# Side-chain replacements in a minibinder for RecO

The target was the DNA repair protein RecO from a Verrucomicrobiota bacterium.

Target sequence: MESTAAILLRKRKFSDTSLIVSWCTDSLGCIQTVAKGARRAKSPFAGKLDLFFEAEIQIARSRRSDLHTLTEVVLRNPFGGIRTNYLRTQVAAYFVELIEICTERDHREPELFALLRRAFTYLDANDPNLRAVTHFETELARITGVHDAKILKSNPAFALGNLFGKLPLTRTPLLKTLASLRLVGRNSVEPTK

Starting binder sequence: SILYDFLAFLFEKYLEEYVDFLLDSEKYVPKGDEEKIMKILEKHMKKSPRLKKIYEEFLKENQ

In silico complex, binder last:
């Protein structure tokens, strides 16, 4: 039995009664767990398993596979403000995609959980802007191995693309949307009559 | 190089205004292809007198 702070990254159906839940954890890296009974009407995890939730989790580690058993969840922070705004949700999902790409290459970095928690804390209280997104990308590049100050001061997309071979397909339209919303926000939302 | 210093300057000060140029230049920066980046910058400066003025002022301050 092992315990760690964790943020829920994805959930998907495993069976009629169970979910597979992916976590970014403080001490165990990014892991997958089966949440037995999570799809039942009287789920032992009711109200505790949704995208972006921070929780303390307990797992029973499998010796034969990388799919562990989720045994307990104590919800710590639902980051409910993320769900009040579609743009916040889009940016949170984009950050999850970046974390997942980072971990596909078997990268274990102790600061990834802290970065994601800081980002979700920000999105819980604030609408994102382009600077918030590129700041996350620059910090992710630094955490995953980029140390050259000139590279870190420029567009982080190249460092991330070079390290991981790809970036989320949603990046370009998301960044363009964020840039255009800044300009629209300056002009007021009230139409002329 | 001065071109990469300018890219870092735009990213720091004018990211929202010139996101299209910065996105257009992305694939050439890791390759060190300064000629390609400069051609892309010239293309965007033709469409934006403000960007051209910012670049010219940057060059003066970094002589």
């Amino acid at each position: 039995m092992e315990s760690t702070a964790a943020i829920l990254l994805r959930k998907r159906k495993f069976s009629d009664t169970s979910l597979i839940v992916s976590w970014c954890t403080d001490s165990l890296g990014c892991i997958q767990t089966v949440a037995k009974g999570a799809r039942r009407a009287k789920s032992p995890f009711a109200g505790k398993l949704d995208l972006f939730f921070e929780a303390e989790i307990q797992i029973a580690r499998s010796r034969r596979s990388d799919l562990h058993t989720l045994t307990e969840v104590v919800l710590r922070n639902p980051f409910g403000g993320i769900r009040t705004n579609y743009l916040r949700t889009q940016v949170a999902a984009y950050f999850v995609e970046l974390i997942e790409i980072c971990t596909e290459r078997d990268h274990r970095e102790p600061e990834l959980f802290a970065l994601l928690r800081r980002a979700f804390t920000y999105l819980d209280a604030n609408d994102p802007n382009l600077r918030a997104v590129t700041h996350f990308e620059t910090e992710l590049a630094r955490i995953t191995g980029v140390h050259d100050a000139k590279i870190l001061k420029s567009n982080p997309a190249f460092a991330l693309g070079n390290l991981f071979g790809k970036l989320p397909l949603t990046r370009t339209p998301l960044l363009k949307t964020l840039a255009s919303l800044r300009l629209v926000g300056r002009n007021s939302v009230e139409p002329t009559k | 190089s001065i071109l990469y210093d300018f890219l870092a300057f735009l990213f720091e000060k004018y990211l929202e205004e010139y996101v299209d140029f910065l996105l257009d230049s992305e694939k050439y920066v890791p390759k060190g292809d300064e000629e390609k980046i400069m051609k892309i910058l010239e293309k965007h400066m033709k469409k934006s007198p403000r960007l051209k003025k910012i670049y010219e002022e940057f060059l003066k301050e970094n002589q």

All structures and binding effects described here were predicted by computation, and none was measured.

## The binder's first helix and adjoining loop

Trial 1, with phenylalanine in place of binder Leu22 and tyrosine in place of Gly32, was predicted to bind much better. Gly32, in the loop, had made no lasting contact, whereas Tyr32 packed against target Ile151 and Asn162. Position 22 only grazed the target with either residue. The added aromatic contact may have helped, but neither replacement was tested alone. This design became the parent, the basis for subsequent trials.

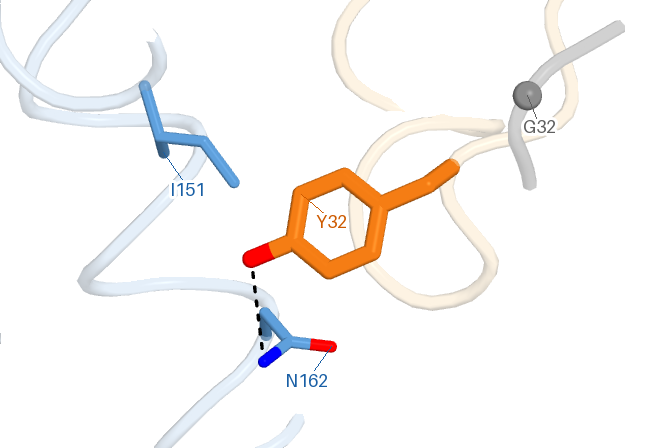
Tyrosine (orange) in place of binder Gly32 (gray), with target Ile151 and Asn162 (blue). Throughout, dashed lines are the polar contacts of just the one model drawn; the description keeps to bonds found in a majority of the models.

Trial 2 put threonine in place of Ser1 and serine in place of Leu23, and predicted binding was greatly reduced. No reliable bound structure emerged. Ser1 had only brushed target Lys150, but Leu23 had rested on target Thr172, Leu175 and Lys176, a patch that small, polar serine would probably cover poorly.

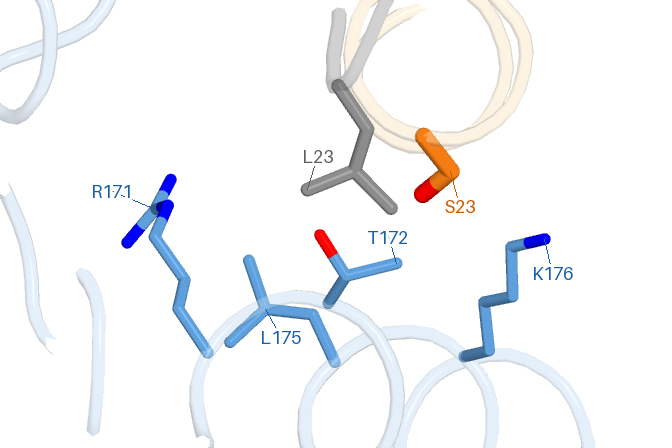
Serine in place of Leu23, overlaid on the parent's pose, with target Arg171, Thr172, Leu175 and Lys176.

## The binding face of the first helix

In trial 3, aspartate in place of Glu16 and serine in place of Glu17 gave what was expected to be a weaker binder. Glu16 had formed a salt bridge with target Arg131 and packed against Leu130, Ala179, Arg182 and Leu183. The shorter aspartate reached only Arg182, pairing with it instead, and Ser17 lost the contact with target Leu183. Conserving the charge had not conserved the contacts.

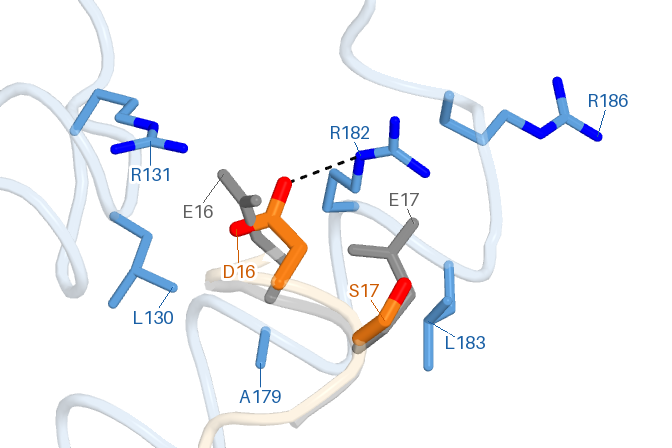
Aspartate and serine in place of Glu16 and Glu17, with target Leu130, Arg131, Ala179, Arg182 and Leu183.

With arginine in place of Ala8 and phenylalanine in place of Glu17, trial 4 came out far behind in the prediction. Its placement on the target was uncertain. Ala8 had lain against target Lys153, where arginine could bring crowding and charge repulsion, although the replacement beside target Leu183 may also have mattered.

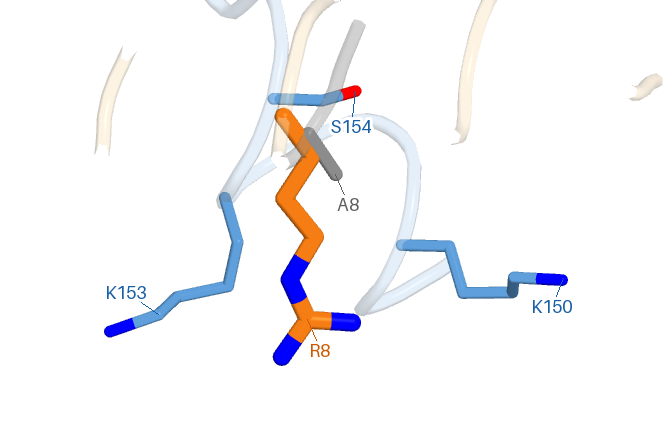
Arginine in place of Ala8, with target Lys150, Lys153 and Ser154.

Alanine in place of Leu23, in trial 5, was predicted to destabilize the complex greatly. Alanine lost target Leu175 and scarcely reached Thr172 and Lys176, while binder Glu26 stopped packing on target Phe158. This single replacement suggested that leucine's hydrophobic bulk mattered, consistent with trial 2.

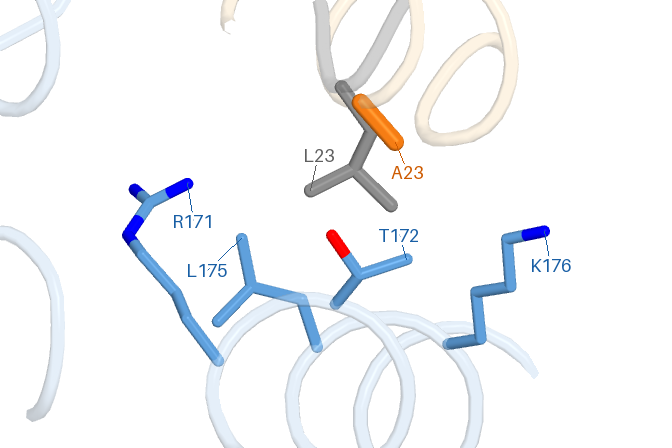
Alanine in place of Leu23, with target Arg171, Thr172, Leu175 and Lys176.

Trial 6, glutamine in place of Leu7, was predicted to bind much worse. It yielded no dependable model of the complex. Leu7 had only skimmed target Ser154 and Phe158, so its contacts did not explain so large an effect.

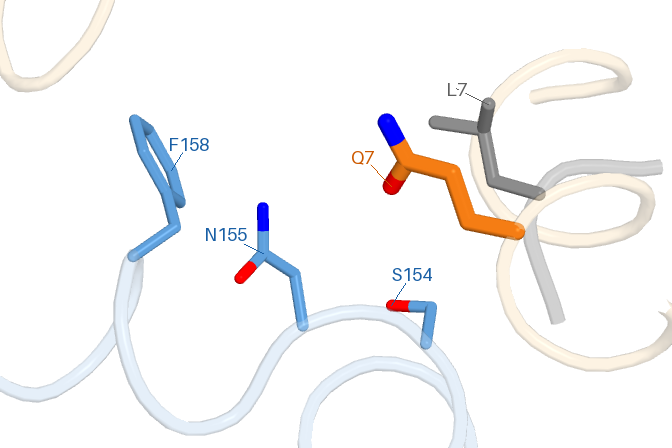
Glutamine in place of Leu7, with target Ser154, Asn155 and Phe158.

## Around target Leu130 and Arg131

Trial 7 combined tyrosine in place of Val19 with tryptophan in place of Tyr32, and predicted binding was reduced. Tyr19 kept valine's contacts with target Leu175 and Ala179, adding Leu130 and a hydrogen bond to Arg171. However, binder Glu16 lost target Leu130 and Ala179, and Trp32 lay on target Phe158 rather than Ile151 and Asn162. The larger rings may have displaced useful contacts while making new ones.

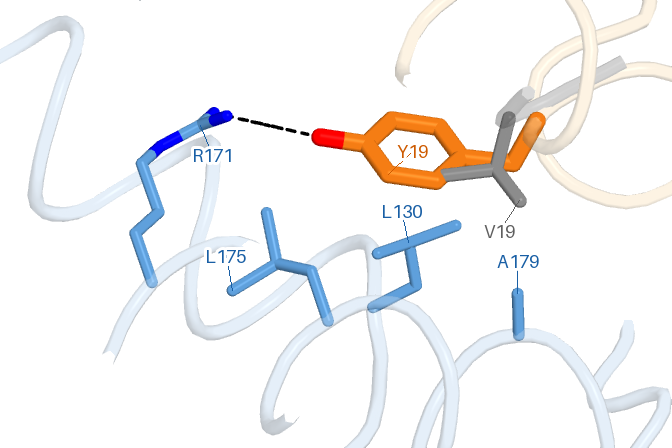
Tyrosine in place of Val19, with target Leu130, Arg171, Leu175 and Ala179.

Methionine in place of Phe11, tryptophan in place of Leu15 and arginine in place of Leu23 left trial 8 far behind in the prediction. No binding arrangement could be assigned with confidence. The replacements disturbed packing all along the helix: Phe11 on target Thr134 and Ser154 through Pro156, Leu15 on Leu130 and Arg131, and Leu23 around Leu175. Their effects could not be separated.

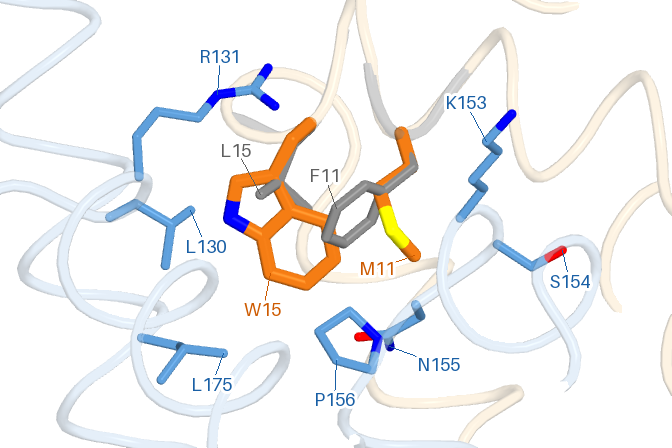
Methionine and tryptophan in place of Phe11 and Leu15, overlaid on the parent's pose, with target Leu130, Arg131, Ser154, Asn155 and Pro156.

Trial 9, with valine in place of both Glu12 and Leu15 and serine in place of Glu17, was expected to be a much weaker binder. Its bound position was unresolved. Glu12 had made a backbone hydrogen bond with target Arg131, beside the packing of Leu15. Valine is short and favors helices less than either residue, so it may have unsettled this segment.

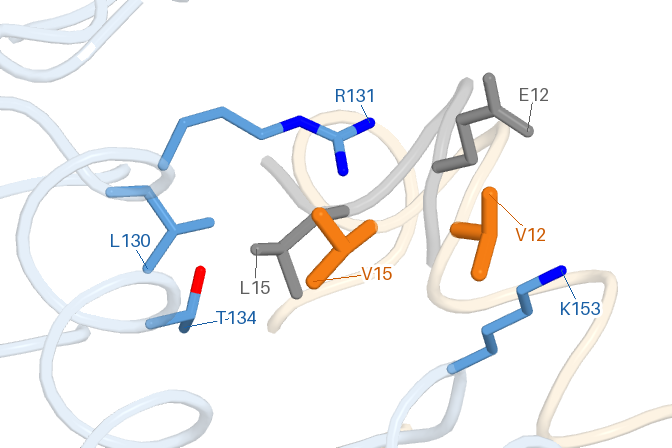
Valine in place of Glu12 and Leu15, with target Leu130, Arg131, Thr134 and Lys153.

## The target surface from Lys150 to Phe158

In trial 10, valine in place of Ala8 was predicted to stabilize the complex. Valine kept the contact with target Lys153 and also reached Ser154, to which binder Tyr4 gained a hydrogen bond. A modestly larger nonpolar group apparently fitted here, even though binder Asp20 lost its salt bridge with target Lys176. This variant became the parent.

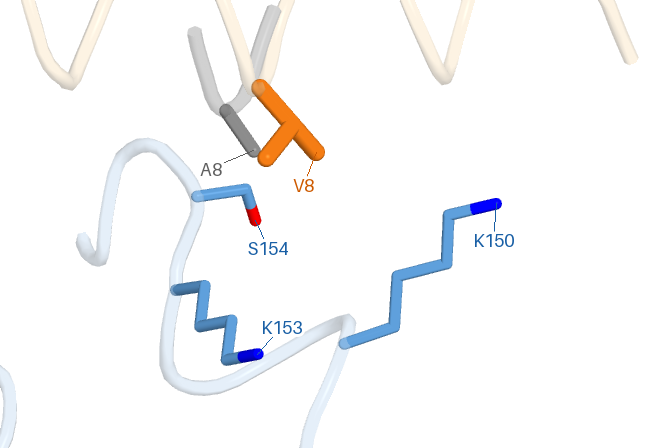
Valine in place of Ala8, with target Lys150, Lys153 and Ser154.

Valine in place of Glu26, in trial 11, was predicted to bind far worse. The complex could not be modelled reliably. Glu26 had hydrogen-bonded to target Asn155, formed a salt bridge with Arg171 and packed on Ala157 and Phe158. Valine's side chain could supply neither polar interaction, which probably explained the loss.

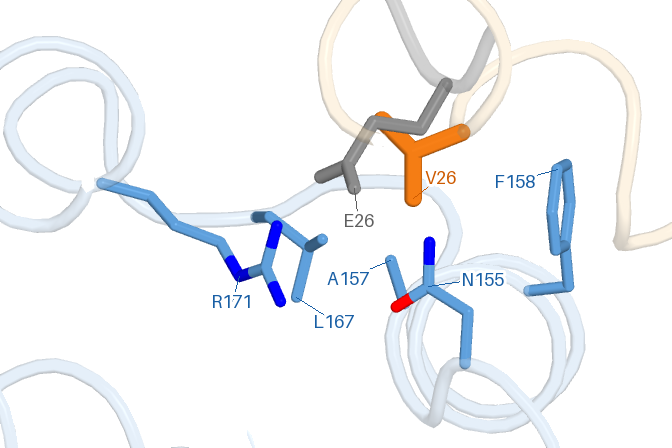
Valine in place of Glu26, overlaid on the parent's pose, with target Asn155, Ala157, Phe158 and Arg171.

Trial 12 introduced tyrosine in place of Val8, serine in place of Phe11 and glutamine in place of Glu16, and predicted binding was sharply reduced. No trustworthy pose was found. Added bulk beside target Lys153, removal of the ring from Pro156 and loss of the charge paired with Arg131 could each have contributed.

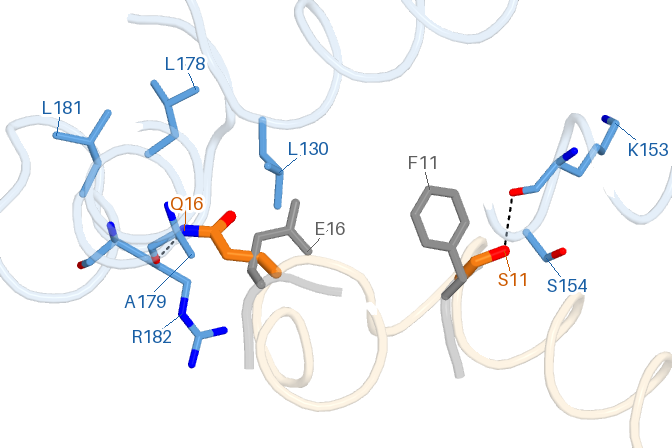
Serine and glutamine in place of Phe11 and Glu16, with target Leu130, Lys153, Ser154, Ala179 and Arg182.

With methionine in place of Tyr4, trial 13 came out behind in the prediction. Methionine still packed on target Lys150 and added Ile151, but the hydrogen bond to Ser154 disappeared. Nonpolar contact alone seemed an incomplete substitute for tyrosine's ring and hydroxyl.

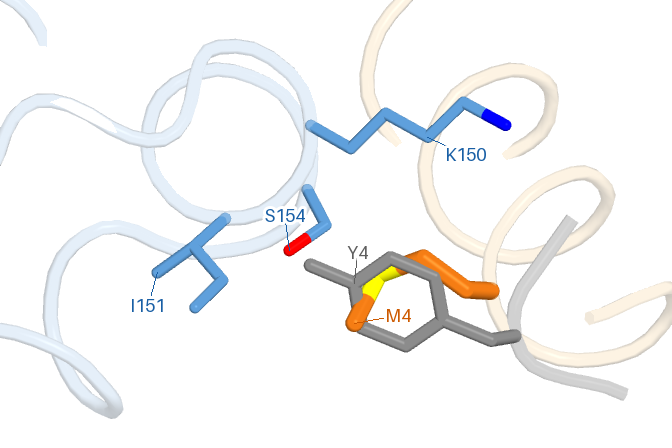
Methionine in place of Tyr4, with target Lys150, Ile151 and Ser154.

Trial 14, with tyrosine in place of Leu7, alanine in place of Val8 and isoleucine in place of Leu15, was predicted to bind better. Leu7 had made no persistent contact in this parent, whereas Tyr7 packed on target Asn155 and Phe158 and hydrogen-bonded to Asn155. Ala8 retained only target Ser154, and Ile15 kept Leu130 and Arg131 but lost Thr134. Binder Tyr4 moved its hydrogen bond to the backbone of target Lys150. Tyr7 was a plausible, though not isolated, source of the gain. All three replacements passed into the new parent.

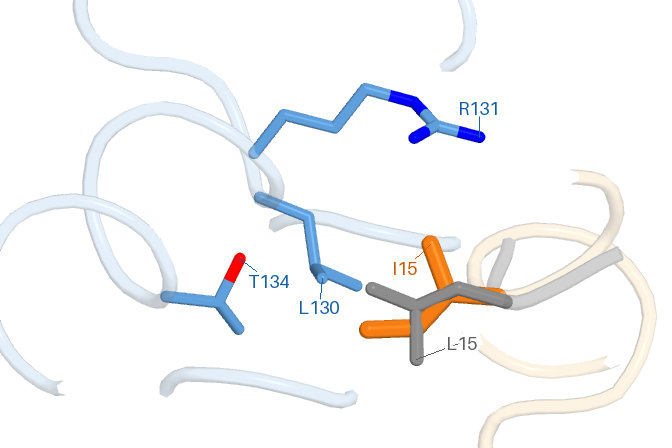
Isoleucine in place of Leu15, with target Leu130, Arg131 and Thr134.

Leucine in place of Tyr7 and tryptophan in place of Phe11, in trial 15, were predicted to destabilize the complex greatly. Tryptophan touched the same target residues as phenylalanine, but Leu7 only grazed target Phe158. Hydrogen bonds from positions 7 and 26 to target Asn155, and from Tyr4 to Lys150, were lost. Either the missing tyrosine or the bulkier ring could have been responsible.

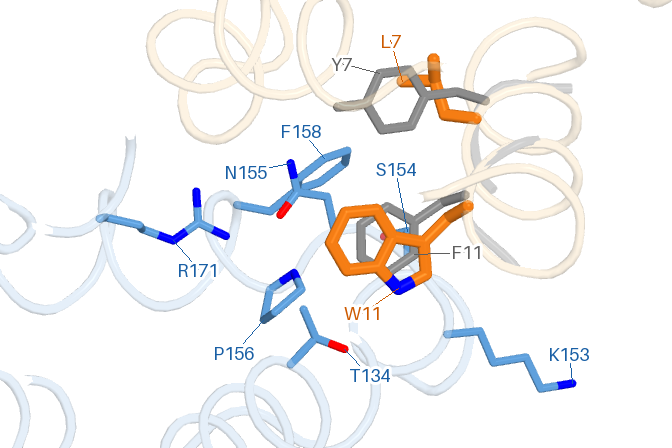
Leucine and tryptophan in place of Tyr7 and Phe11, with target Thr134, Ser154, Asn155, Pro156 and Phe158.

## The middle of the first helix

Trial 16, with proline in place of Glu16 and leucine in place of Tyr32, was expected to be a far weaker binder. Where it would sit remained unclear. Proline removed the charge paired with target Arg131 and probably distorted the helix, while leucine replaced a ring that now rested on target Phe158.

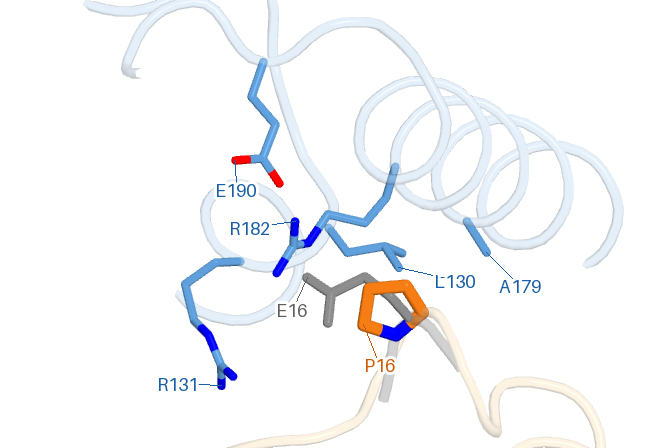
Proline in place of Glu16, with target Leu130, Arg131, Ala179 and Arg182.

Predicted binding was greatly reduced in trial 17, which had glutamine in place of Phe11, isoleucine in place of Glu12 and arginine in place of Glu17. No convincing complex was obtained. Loss of the Phe11 ring was one plausible cause. The other replacements removed negative charges near target Arg131 and Arg182, and may have added to it.

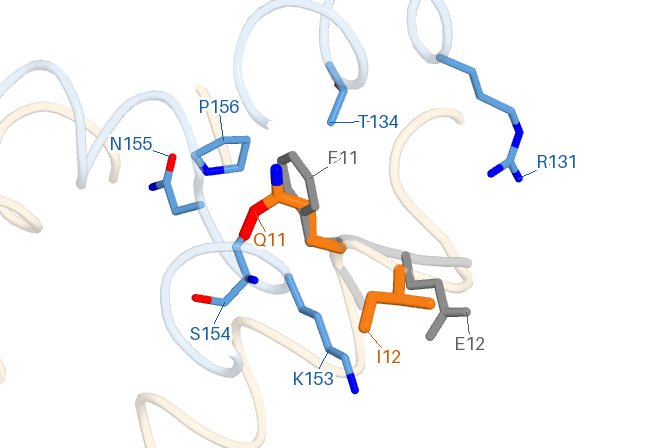
Glutamine and isoleucine in place of Phe11 and Glu12, with target Arg131, Thr134, Ser154, Asn155 and Pro156.

Trial 18, leucine in place of Phe11, came out far behind in the prediction. Leucine kept target Asn155 but lost Thr134, Ser154 and Pro156, and binder Ala8 also left Ser154. Hydrophobicity alone appeared insufficient without phenylalanine's broad, flat ring.

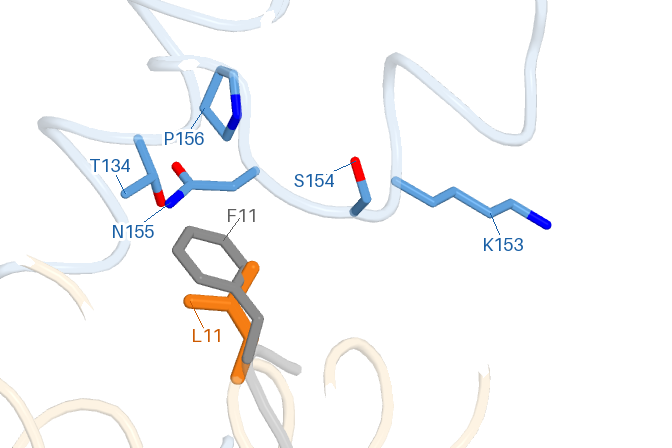
Leucine in place of Phe11, with target Thr134, Ser154, Asn155 and Pro156.

## The interface as a whole

The best design came from trial 14. It differed from the start by Tyr7, Ile15, Phe22 and Tyr32, had a confidently modelled interface and was predicted to bind much better than the starting binder.

Best binder sequence: SILYDFYAFLFEKYIEEYVDFFLDSEKYVPKYDEEKIMKILEKHMKKSPRLKKIYEEFLKENQ

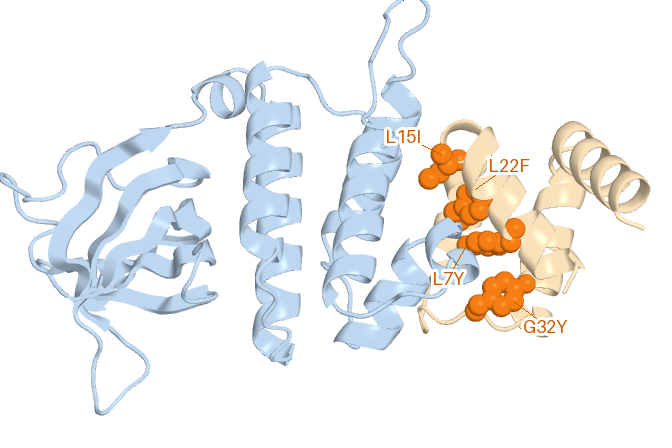
The whole complex, with the target pale blue, the binder pale orange and side chains differing from the start as orange spheres.

The predictions favored a helix anchored by Phe11 on target Thr134 and Ser154 through Pro156, Leu23 on target Thr172, Leu175 and Lys176, and Glu26 beside target Asn155 and Arg171. Single replacements supported these three, as well as a hydrogen-bonding tyrosine at position 4 and alanine or valine at position 8. Evidence from combined replacements also favored Tyr7 and Tyr32 against target Phe158, Glu16 paired with target Arg131, and medium aliphatic side chains at positions 15 and 19 near target Leu130.

The predictions argued against shrinking Phe11 or Leu23, removing the carboxylate of Glu26 and placing glutamine at position 7. Less certainly, they disfavored bulky residues at position 8 and proline within the binding helix.